# Side-chain swaps in a minibinder against a molybdopterin-binding oxidoreductase

The target is a molybdopterin-binding oxidoreductase from Sphingomonadaceae, or possibly one domain of it.

Target sequence: MPFALILAAAAVTPPAGPVTVTLKLLADLPVTTATIDAHGTKLTCKGPALSDVLARIGAPQGKALHGKALTKALVAHASDGYEVLFSLGELDATLGNEPAIVATECNGEKLTVKDGPYRLLLPGDKRPARSVRQLQTLELR

Starting minibinder: MIESYDFVKYLTEEELEEFERLLREAFSAYHEAVKGKTINEIDKIEWDFGEVQDEIVKEFAERARRNQQ

Predicted starting complex, target first:
């Protein structure tokens, strides 16, 4: 049975475990800008919207994000073991509409080994605690 | 405004996979190297691996430019 026919007949389900953040995962997504205050320092970063990355991972969004689906969460995991949980509702454009991004550069420079190569930014947050540095994986739970 | 990794769209699939692997290896090596180190030692390690990152990016940016010729 040809693999292409199977893909055309059924939607690819989201992965059951963590998805590694890579440039391939982020490829061809629209790039947007977000700004946060990181302990008194303005940080303006660029990268795809987290919602677009979640769509690529297969998260329920928009009209599909209702009923039981509203109990689903996203866990972001950093290389040093730091983890943050988000509800899908707070991230959804039709609900909480947090304009989070997965950034690859800030203030005109690529993210270095300390913070990068990927970072979350949550410009709606009052403190940067959920703007995960050294972002390694995203997991739907 | 210039995106840090805009050149990757001109890489072949094989080149992109190699770039991502080398970048991941360098960052993993950094995270291992800083374990148990003092603040001053970490600053030097961060500088050294920043140089490694820069060299990887420079190599693949050059490959991307050649692919456009």
């Amino acid at each position: 049975m040809p693999f292409a026919l199977i893909l055309a007949a059924a939607a690819v389900t989201p992965p059951a475990g963590p998805v590694t953040v890579t440039l391939k995962l982020l490829a061809d997504l629209p790039v947007t800008t977000a700004t946060i205050d990181a302990h008194g320092t303005k940080l303006t970063c660029k990268g795809p919207a987290l919602s677009d990355v979640l769509a690529r991972i297969g998260a329920p969004q928009g009209k599909a994000l209702h009923g039981k689906a509203l109990t689903k969460a996203l866990v972001a995991h950093a290389s040093d073991g730091y983890e943050v949980l988000f509800s899908l509702g707070e991230l959804d454009a039709t609900l909480g509409n947090e304009p989070a991004i997965v950034a690859t550069e800030c203030n005109g420079e690529k993210l270095t080994v300390k913070d990068g190569p990927y970072r979350l930014l949550l410009p709606g947050d009052k403190r940067p605690a959920r703007s995960v540095r050294q972002l390694q994986t995203l997991e739907l739970r | 405004m210039i995106e840090s990794y805009d050149f990757v769209k001109y890489l072949t699939e094989e080149e992109l996979e190699e770039f991502e692997r080398l970048l991941r290896e360098a960052f993993s090596a950094y995270h291992e190297a800083v374990k148990g180190k003092t603040i001053n030692e970490i600053d030097k390690i961060e500088w050294d691996f920043g140089e490694v990152q820069d060299e990887i990016v420079k190599e693949f940016a050059e490959r991307a430019r050649r692919n456009q010729q």

All structures here are computed, and every effect on binding is a prediction drawn from them rather than a measurement.

1. When introduced together, F19D, Y30F and E46R severely impair predicted binding. The starting design, which remains the template, packs Phe19, Tyr30 and Glu46 against the target's Leu23, Val113 and Lys114, respectively. The variant has no reliable pose. A carboxylate beside leucine, a missing hydroxyl and an arginine facing lysine are all plausible liabilities.

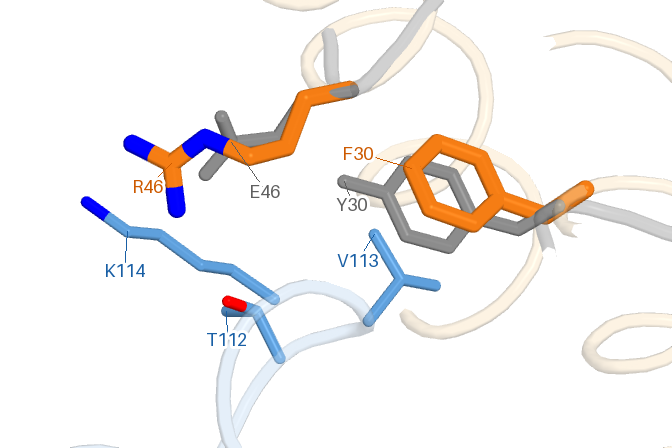
E46R and Y30F on the earlier pose near target Thr112, Val113 and Lys114, with old side chains gray, new ones orange and target residues blue. Throughout, dashed lines are the polar contacts of just the one model drawn; the text follows the consensus of the predictions, so the two can differ.

2. Benchmarked against the template, the E20M, H31Q, F49L, D54Q variant ranks lower for predicted binding and cannot be placed with confidence. Methionine cannot reproduce the hydrogen bonds from binder Glu20 to target Tyr118 and the Leu23 backbone, while glutamine lacks the charge that pairs binder Asp54 with target Lys110. The other swaps alter side chains resting on the target's Ser79, Gln134 and Val113.

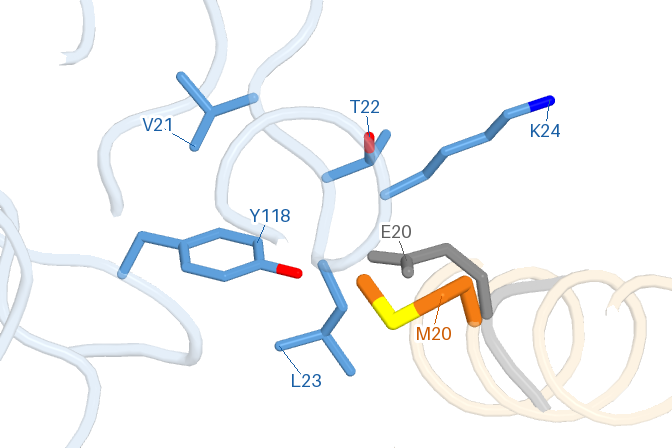
E20M on the earlier pose, with target Thr22, Leu23, Lys24 and Tyr118.

3. Should E20D, H31R and E46D be made, recognition of the target is expected to improve, and this variant becomes the template. The shorter Asp20 gives up target Tyr118 but hydrogen-bonds to the backbone of both Leu23 and Lys24, a good role for a compact carboxylate. Binder Arg31 keeps target Ser79 but not Gln134, and Asp46 stays against target Lys114. Binder Glu17 gains a salt bridge to target Lys24, while contacts with target Val31, Pro117 and the Lys110 backbone are trimmed. No single swap can take the credit.

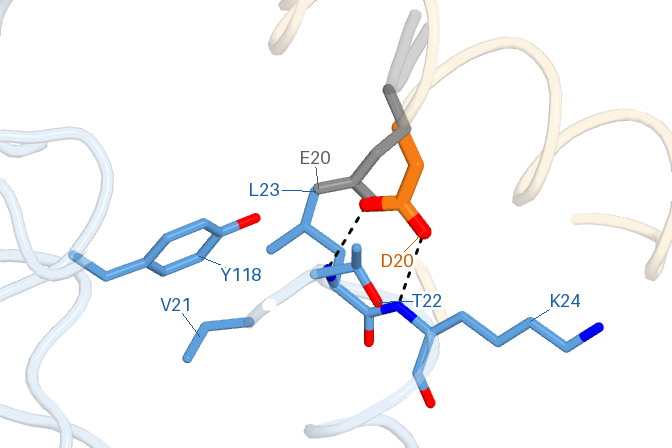
E20D beside target Thr22, Leu23, Lys24 and Tyr118.

4. Introducing S4G, Y5L, D20N and Q68A greatly weakens modelled binding, leaving no dependable pose. In the template, Ser4 makes a backbone hydrogen bond to target Glu105, and Tyr5 lies on target Leu23 and Thr104. Glycine may loosen this binder loop, leucine covers less surface, and neutral Asn20 may accept hydrogen bonds from the target backbone less well. Binder Gln68 has no persistent contact.

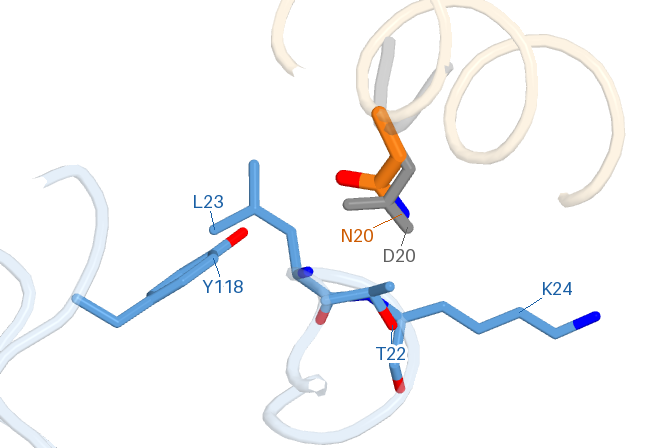
D20N on the earlier pose, near target Thr22, Leu23, Lys24 and Tyr118.

5. Set against the template, the Y30F variant ranks far lower for predicted binding. Binder Tyr30 packs on target Val113, and removing only its hydroxyl leaves the complex without a credible pose. No hydrogen bond to the target is seen for that group, so the contacts do not explain the loss. This swap alone could account for variant 1.

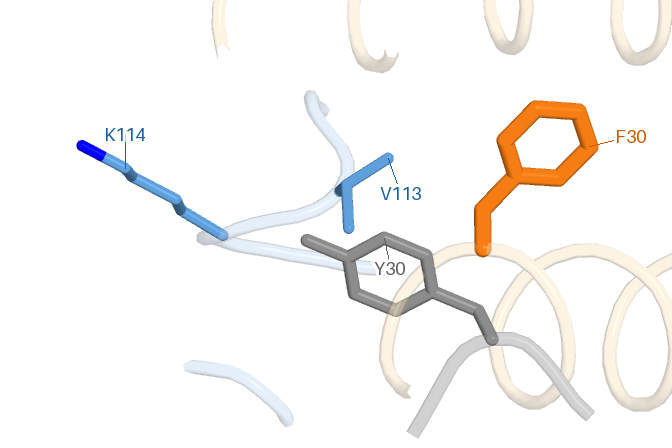
Y30F near target Val113 and Lys114.

6. With V8L, K9P, E13K and E17R, predicted recognition deteriorates sharply and the pose becomes uncertain. Binder Glu13 and Glu17 both form salt bridges with target Lys24, so making them basic probably turns attraction into repulsion. Binder Val8 only grazes target Leu23 and Lys9 has no steady partner, although proline could disturb their helix.

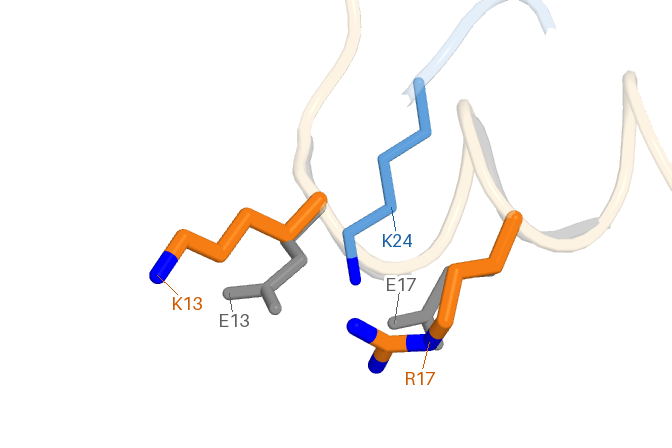
E13K and E17R on the earlier pose, beside target Lys24.

7. On its own, V57A severely impairs computed binding, and no convincing pose remains. Val57, in the binder's third helix, packs against target Lys110. Lysine has a long hydrocarbon stem beneath its charged tip, and alanine is presumably too small to support it.

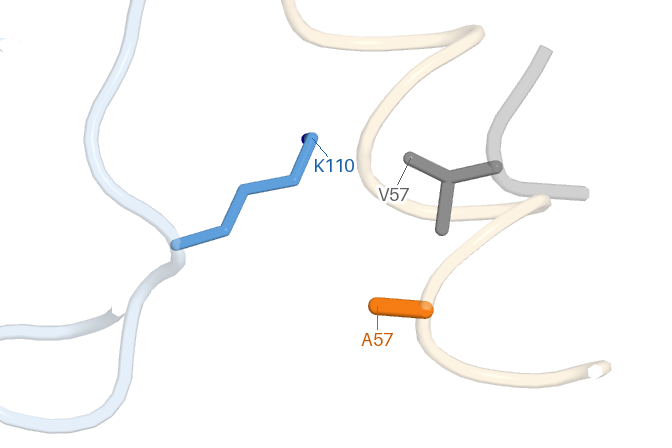
V57A on the earlier pose, next to target Lys110.

8. Compared with the template, the L16R, D20N, D46E variant ranks much lower for predicted binding and lacks a settled pose. Binder Leu16 packs on target Leu23 and Lys24, where arginine would bring like charges together, and the charge of binder Asp20 is removed. D46E merely restores the starting residue beside target Lys114, making it a less obvious suspect.

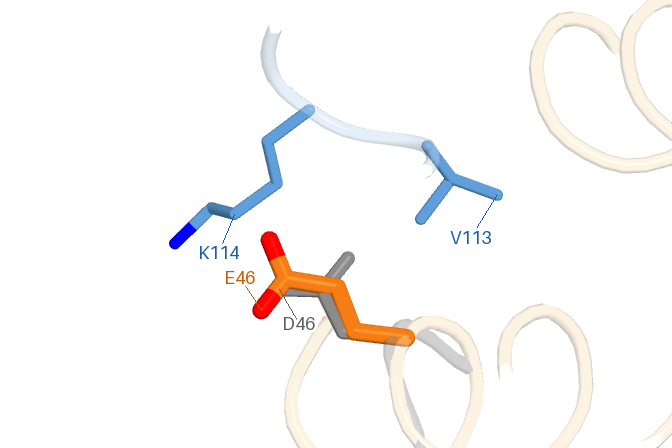
D46E on the earlier pose, near target Val113 and Lys114.

9. Should E13V, E17D and R24K be made, recognition is predicted to deteriorate greatly, with no trustworthy pose. Valine cannot maintain the salt bridge from binder position 13 to target Lys24, and the shorter Asp17 may not reach that lysine. Binder Arg24 only brushes target Thr22, so its conservative replacement seems less consequential.

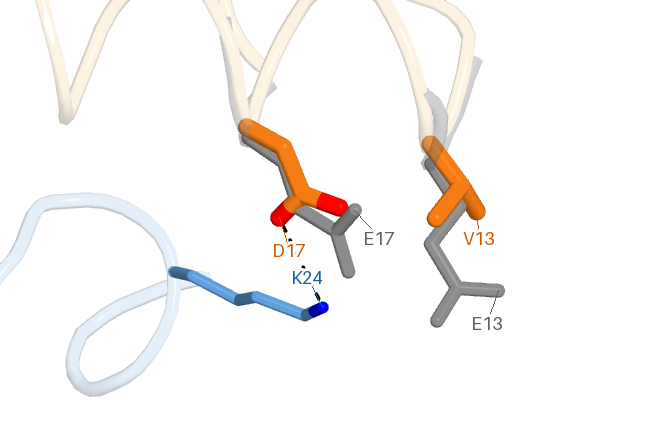
E13V and E17D beside target Lys24.

10. When introduced into the template, V34T strongly impairs predicted binding and leaves the pose unresolved. Binder Val34 has no steady contact with the target, so the interface offers no explanation. Threonine is similar in shape but polar, and it may disturb the binder's own packing.

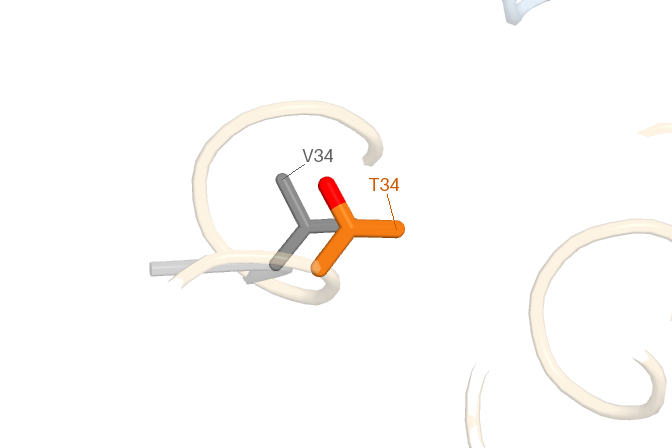
V34T, with no target residue close enough to be drawn.

11. Benchmarked against the template, the Y5R, D6G, F19W, D20S variant ranks far lower for modelled binding, without a secure pose. Three of the replaced binder residues, Tyr5, Phe19 and Asp20, touch target Leu23, which would now face a charge, a larger ring and a small neutral side chain. Binder Asp6 has no stable partner on the target, but glycine may weaken its helix.

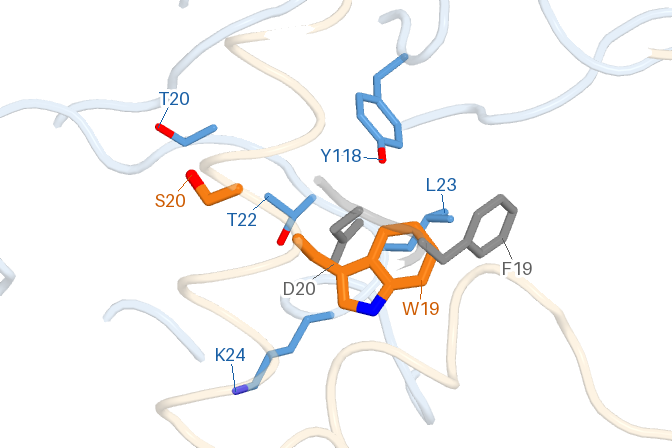
D20S and F19W on the earlier pose, near target Thr22, Leu23, Lys24 and Tyr118.

12. With I2P, S4P, R24L and A26L, recognition is expected to improve, and all four swaps pass into the template. Whereas binder Ile2 had no lasting contact, Pro2 packs on target Val31, Lys46, Gly47 and Thr104. Binder Pro4 trades a backbone hydrogen bond to target Glu105 for packing on Glu105 and Lys110, and binder Met1 gains target Leu26. The prolines may stiffen the N-terminal loop in a favorable shape. Binder Leu24 only skims target Thr20, and binder Leu26 makes no steady contact, though neither can be excluded as a contributor.

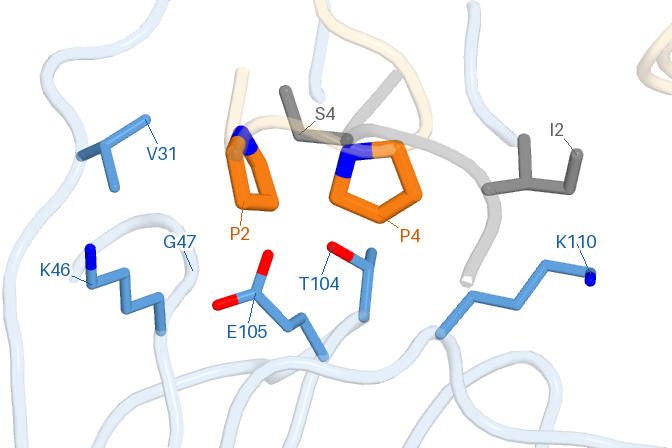
I2P and S4P, with the old binder laid onto the new pose, near target Val31, Lys46, Gly47, Thr104, Glu105 and Lys110.

13. Together, Y5H, L16D, Y30I and D46E greatly impair predicted binding, and no reliable pose emerges. Binder positions 5 and 16 become smaller or charged beside hydrophobic target Leu23, while position 30 loses the tyrosine that rests on target Val113. Any of these could outweigh the lengthened acid facing target Lys114.

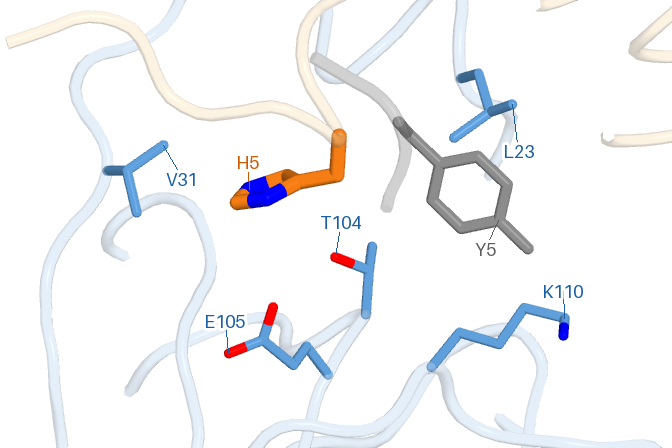
Y5H on the earlier pose, near target Leu23, Thr104 and Lys110.

14. Relative to the template, the Y5F, K9Q, E17I, D46N variant ranks far lower for computed binding, and its placement is uncertain. The binder loses the acid that bridges to target Lys24 and the acid beside target Lys114, probably weakening electrostatic attraction. It also loses the Tyr5 hydroxyl and the charge of Lys9, which lightly touches target Asp28.

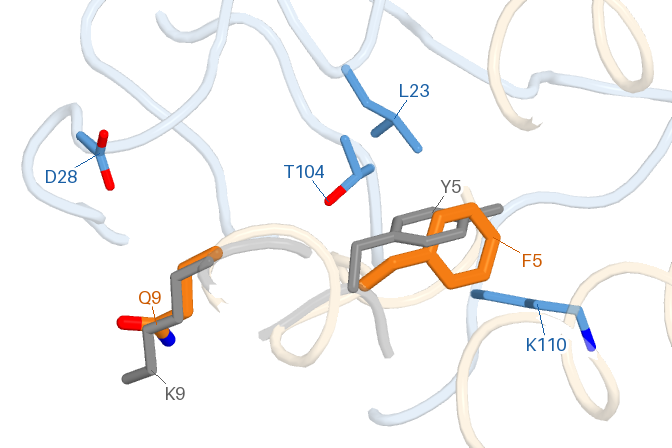
Y5F and K9Q on the earlier pose, near target Leu23, Asp28, Thr104 and Lys110.

15. Should E13Y, F27L, R31K and D46E be made, predicted recognition deteriorates steeply, leaving no well-defined pose. Binder Tyr13 cannot form the salt bridge to target Lys24. Leucine reshapes the contact of binder Phe27 with target Thr112, Val113, Gly116 and Pro117, and lysine may miss the hydrogen bond that Arg31 makes to target Gln134 in this template. These effects, and that of D46E, cannot be separated.

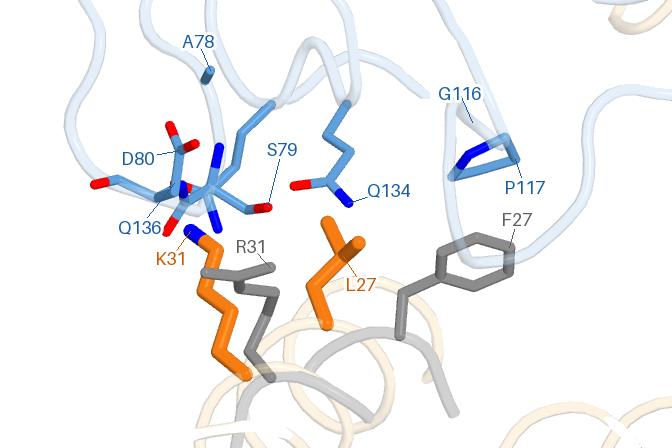
F27L and R31K on the earlier pose, near target Ser79, Gly116, Pro117 and Gln134.

16. Introduced alone, Y5F severely impairs predicted binding, although a pose is retained. The ring stays on target Thr104 but exchanges Leu23 for Lys110. Binder Met1 loses target Leu26, and Pro2 loses target Val31 and Lys46. Binder Glu3 gains a salt bridge to that lysine but also approaches the like-charged target Glu105. The hydroxyl may help position the loop, though it shows no hydrogen bond to the target.

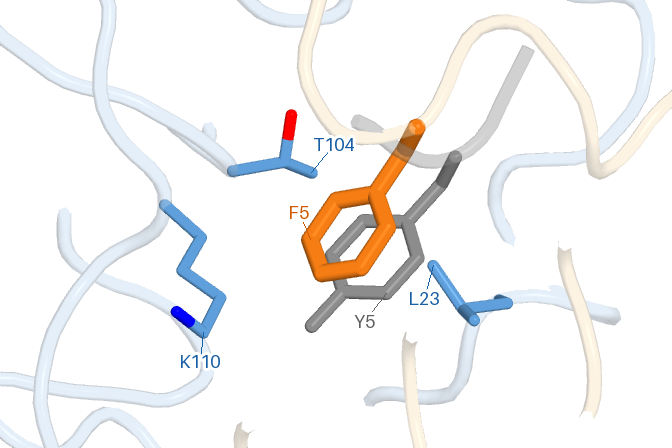
Y5F among target Leu23, Thr104 and Lys110.

17. Judged against the template, the E17S, F27E, R31V variant ranks much lower for predicted binding and yields no firm pose. Binder Glu27 would bring a charge to the largely nonpolar patch around target Val113 and Pro117. Binder Ser17 forfeits a salt bridge to target Lys24, and valine at binder position 31 cannot keep the hydrogen bond to target Gln134.

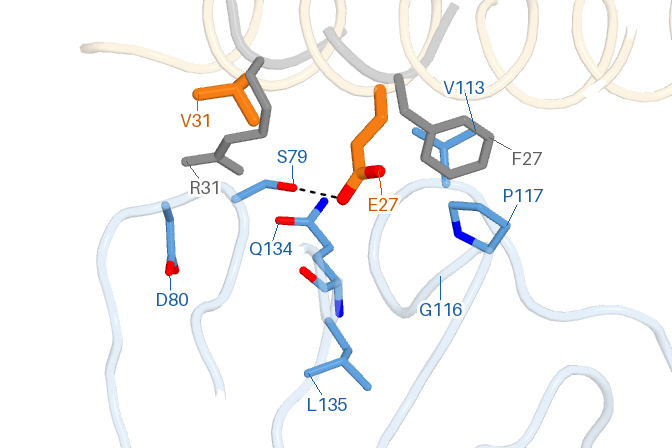
F27E and R31V near target Ser79, Val113, Pro117 and Gln134.

18. With Y5F, F27W and V57I, modelled recognition deteriorates greatly, despite a defined pose. Binder Trp27 packs on target Gly116 and Pro117 and hydrogen-bonds to the Gly116 backbone, but loses Thr112 and Val113. Binder Arg31 loses its bond to target Gln134, while Ile57 still meets target Lys110. Here binder Phe5 keeps target Leu23 and Thr104, so its contacts do not explain the decline. Yet Y5F alone is already costly in the predictions, which leaves the other two swaps hard to judge.

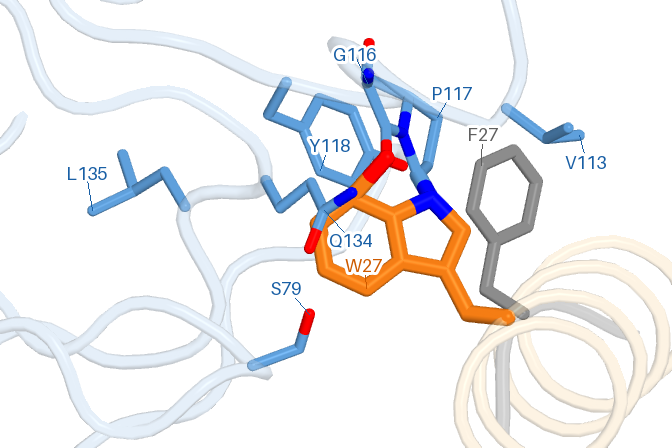
F27W near target Val113, Gly116, Pro117 and Gln134.

19. When introduced into the template, F27M improves predicted binding and is retained. Binder Met27 keeps target Pro117 and reaches Gln136, releasing Thr112, Val113 and Gly116. Binder Leu26 now packs on target Val113, and binder Gln53 gains contact with target Thr112 and a hydrogen bond to the Val113 backbone. The slimmer, flexible side chain may let its neighbors settle against this target loop.

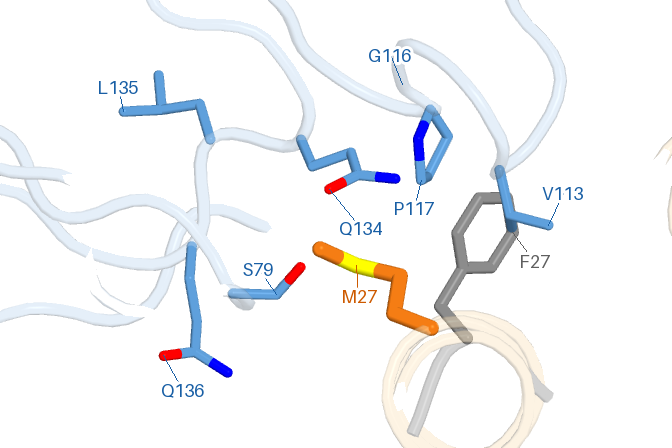
F27M near target Val113, Gly116, Pro117 and Gln136.

The best design overall is variant 19, which carries E20D, H31R and E46D, then I2P, S4P, R24L and A26L, and finally F27M. It ranks far above the start for predicted binding, with a confidently modelled interface.

Final sequence: MPEPYDFVKYLTEEELEEFDRLLLELMSAYREAVKGKTINEIDKIDWDFGEVQDEIVKEFAERARRNQQ

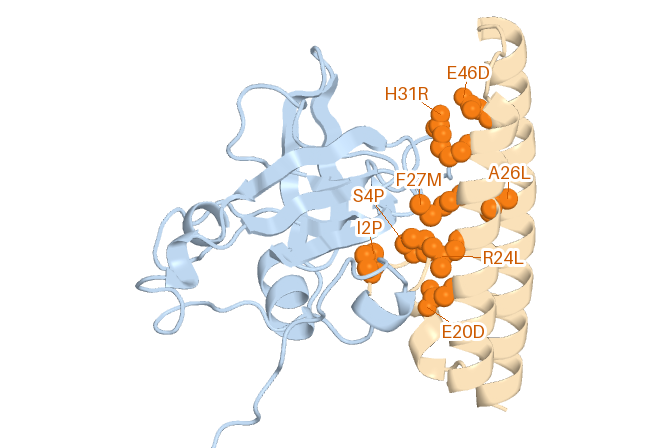
The whole final complex, with the target pale blue, the binder pale orange and side chains that differ from the start as orange spheres.

Around target Leu23 and Lys24, the predictions favor nonpolar packing bordered by acids. Binder Tyr5, Leu16 and Phe19 cover the leucine, Glu13 and Glu17 pair with the lysine, and Asp20 hydrogen-bonds to the backbone of both. Nearby, binder Pro2 and Pro4 lay the N-terminal loop across target Val31, Lys46, Gly47 and Glu105. Most of these preferences come from grouped swaps and remain inferences.

Along the target loop from Lys110 to Pro117, the predictions favor acids at binder positions 54 and 46, facing Lys110 and Lys114, and a side chain larger than alanine at 57. Binder Leu26, Tyr30 and Phe49 supply hydrophobic cover for target Val113, while Gln53 hydrogen-bonds to the loop's backbone. Methionine is preferred to phenylalanine at binder position 27, and the binder's Arg31 rests on target Ser79 and Asp80.

The clearest swaps to avoid are Y5F, Y30F, V34T and V57A, each predicted to be very costly alone. Less directly, the predictions argue against removing or reversing the binder's negative charges near the target's lysines, and against placing charges on its nonpolar patches.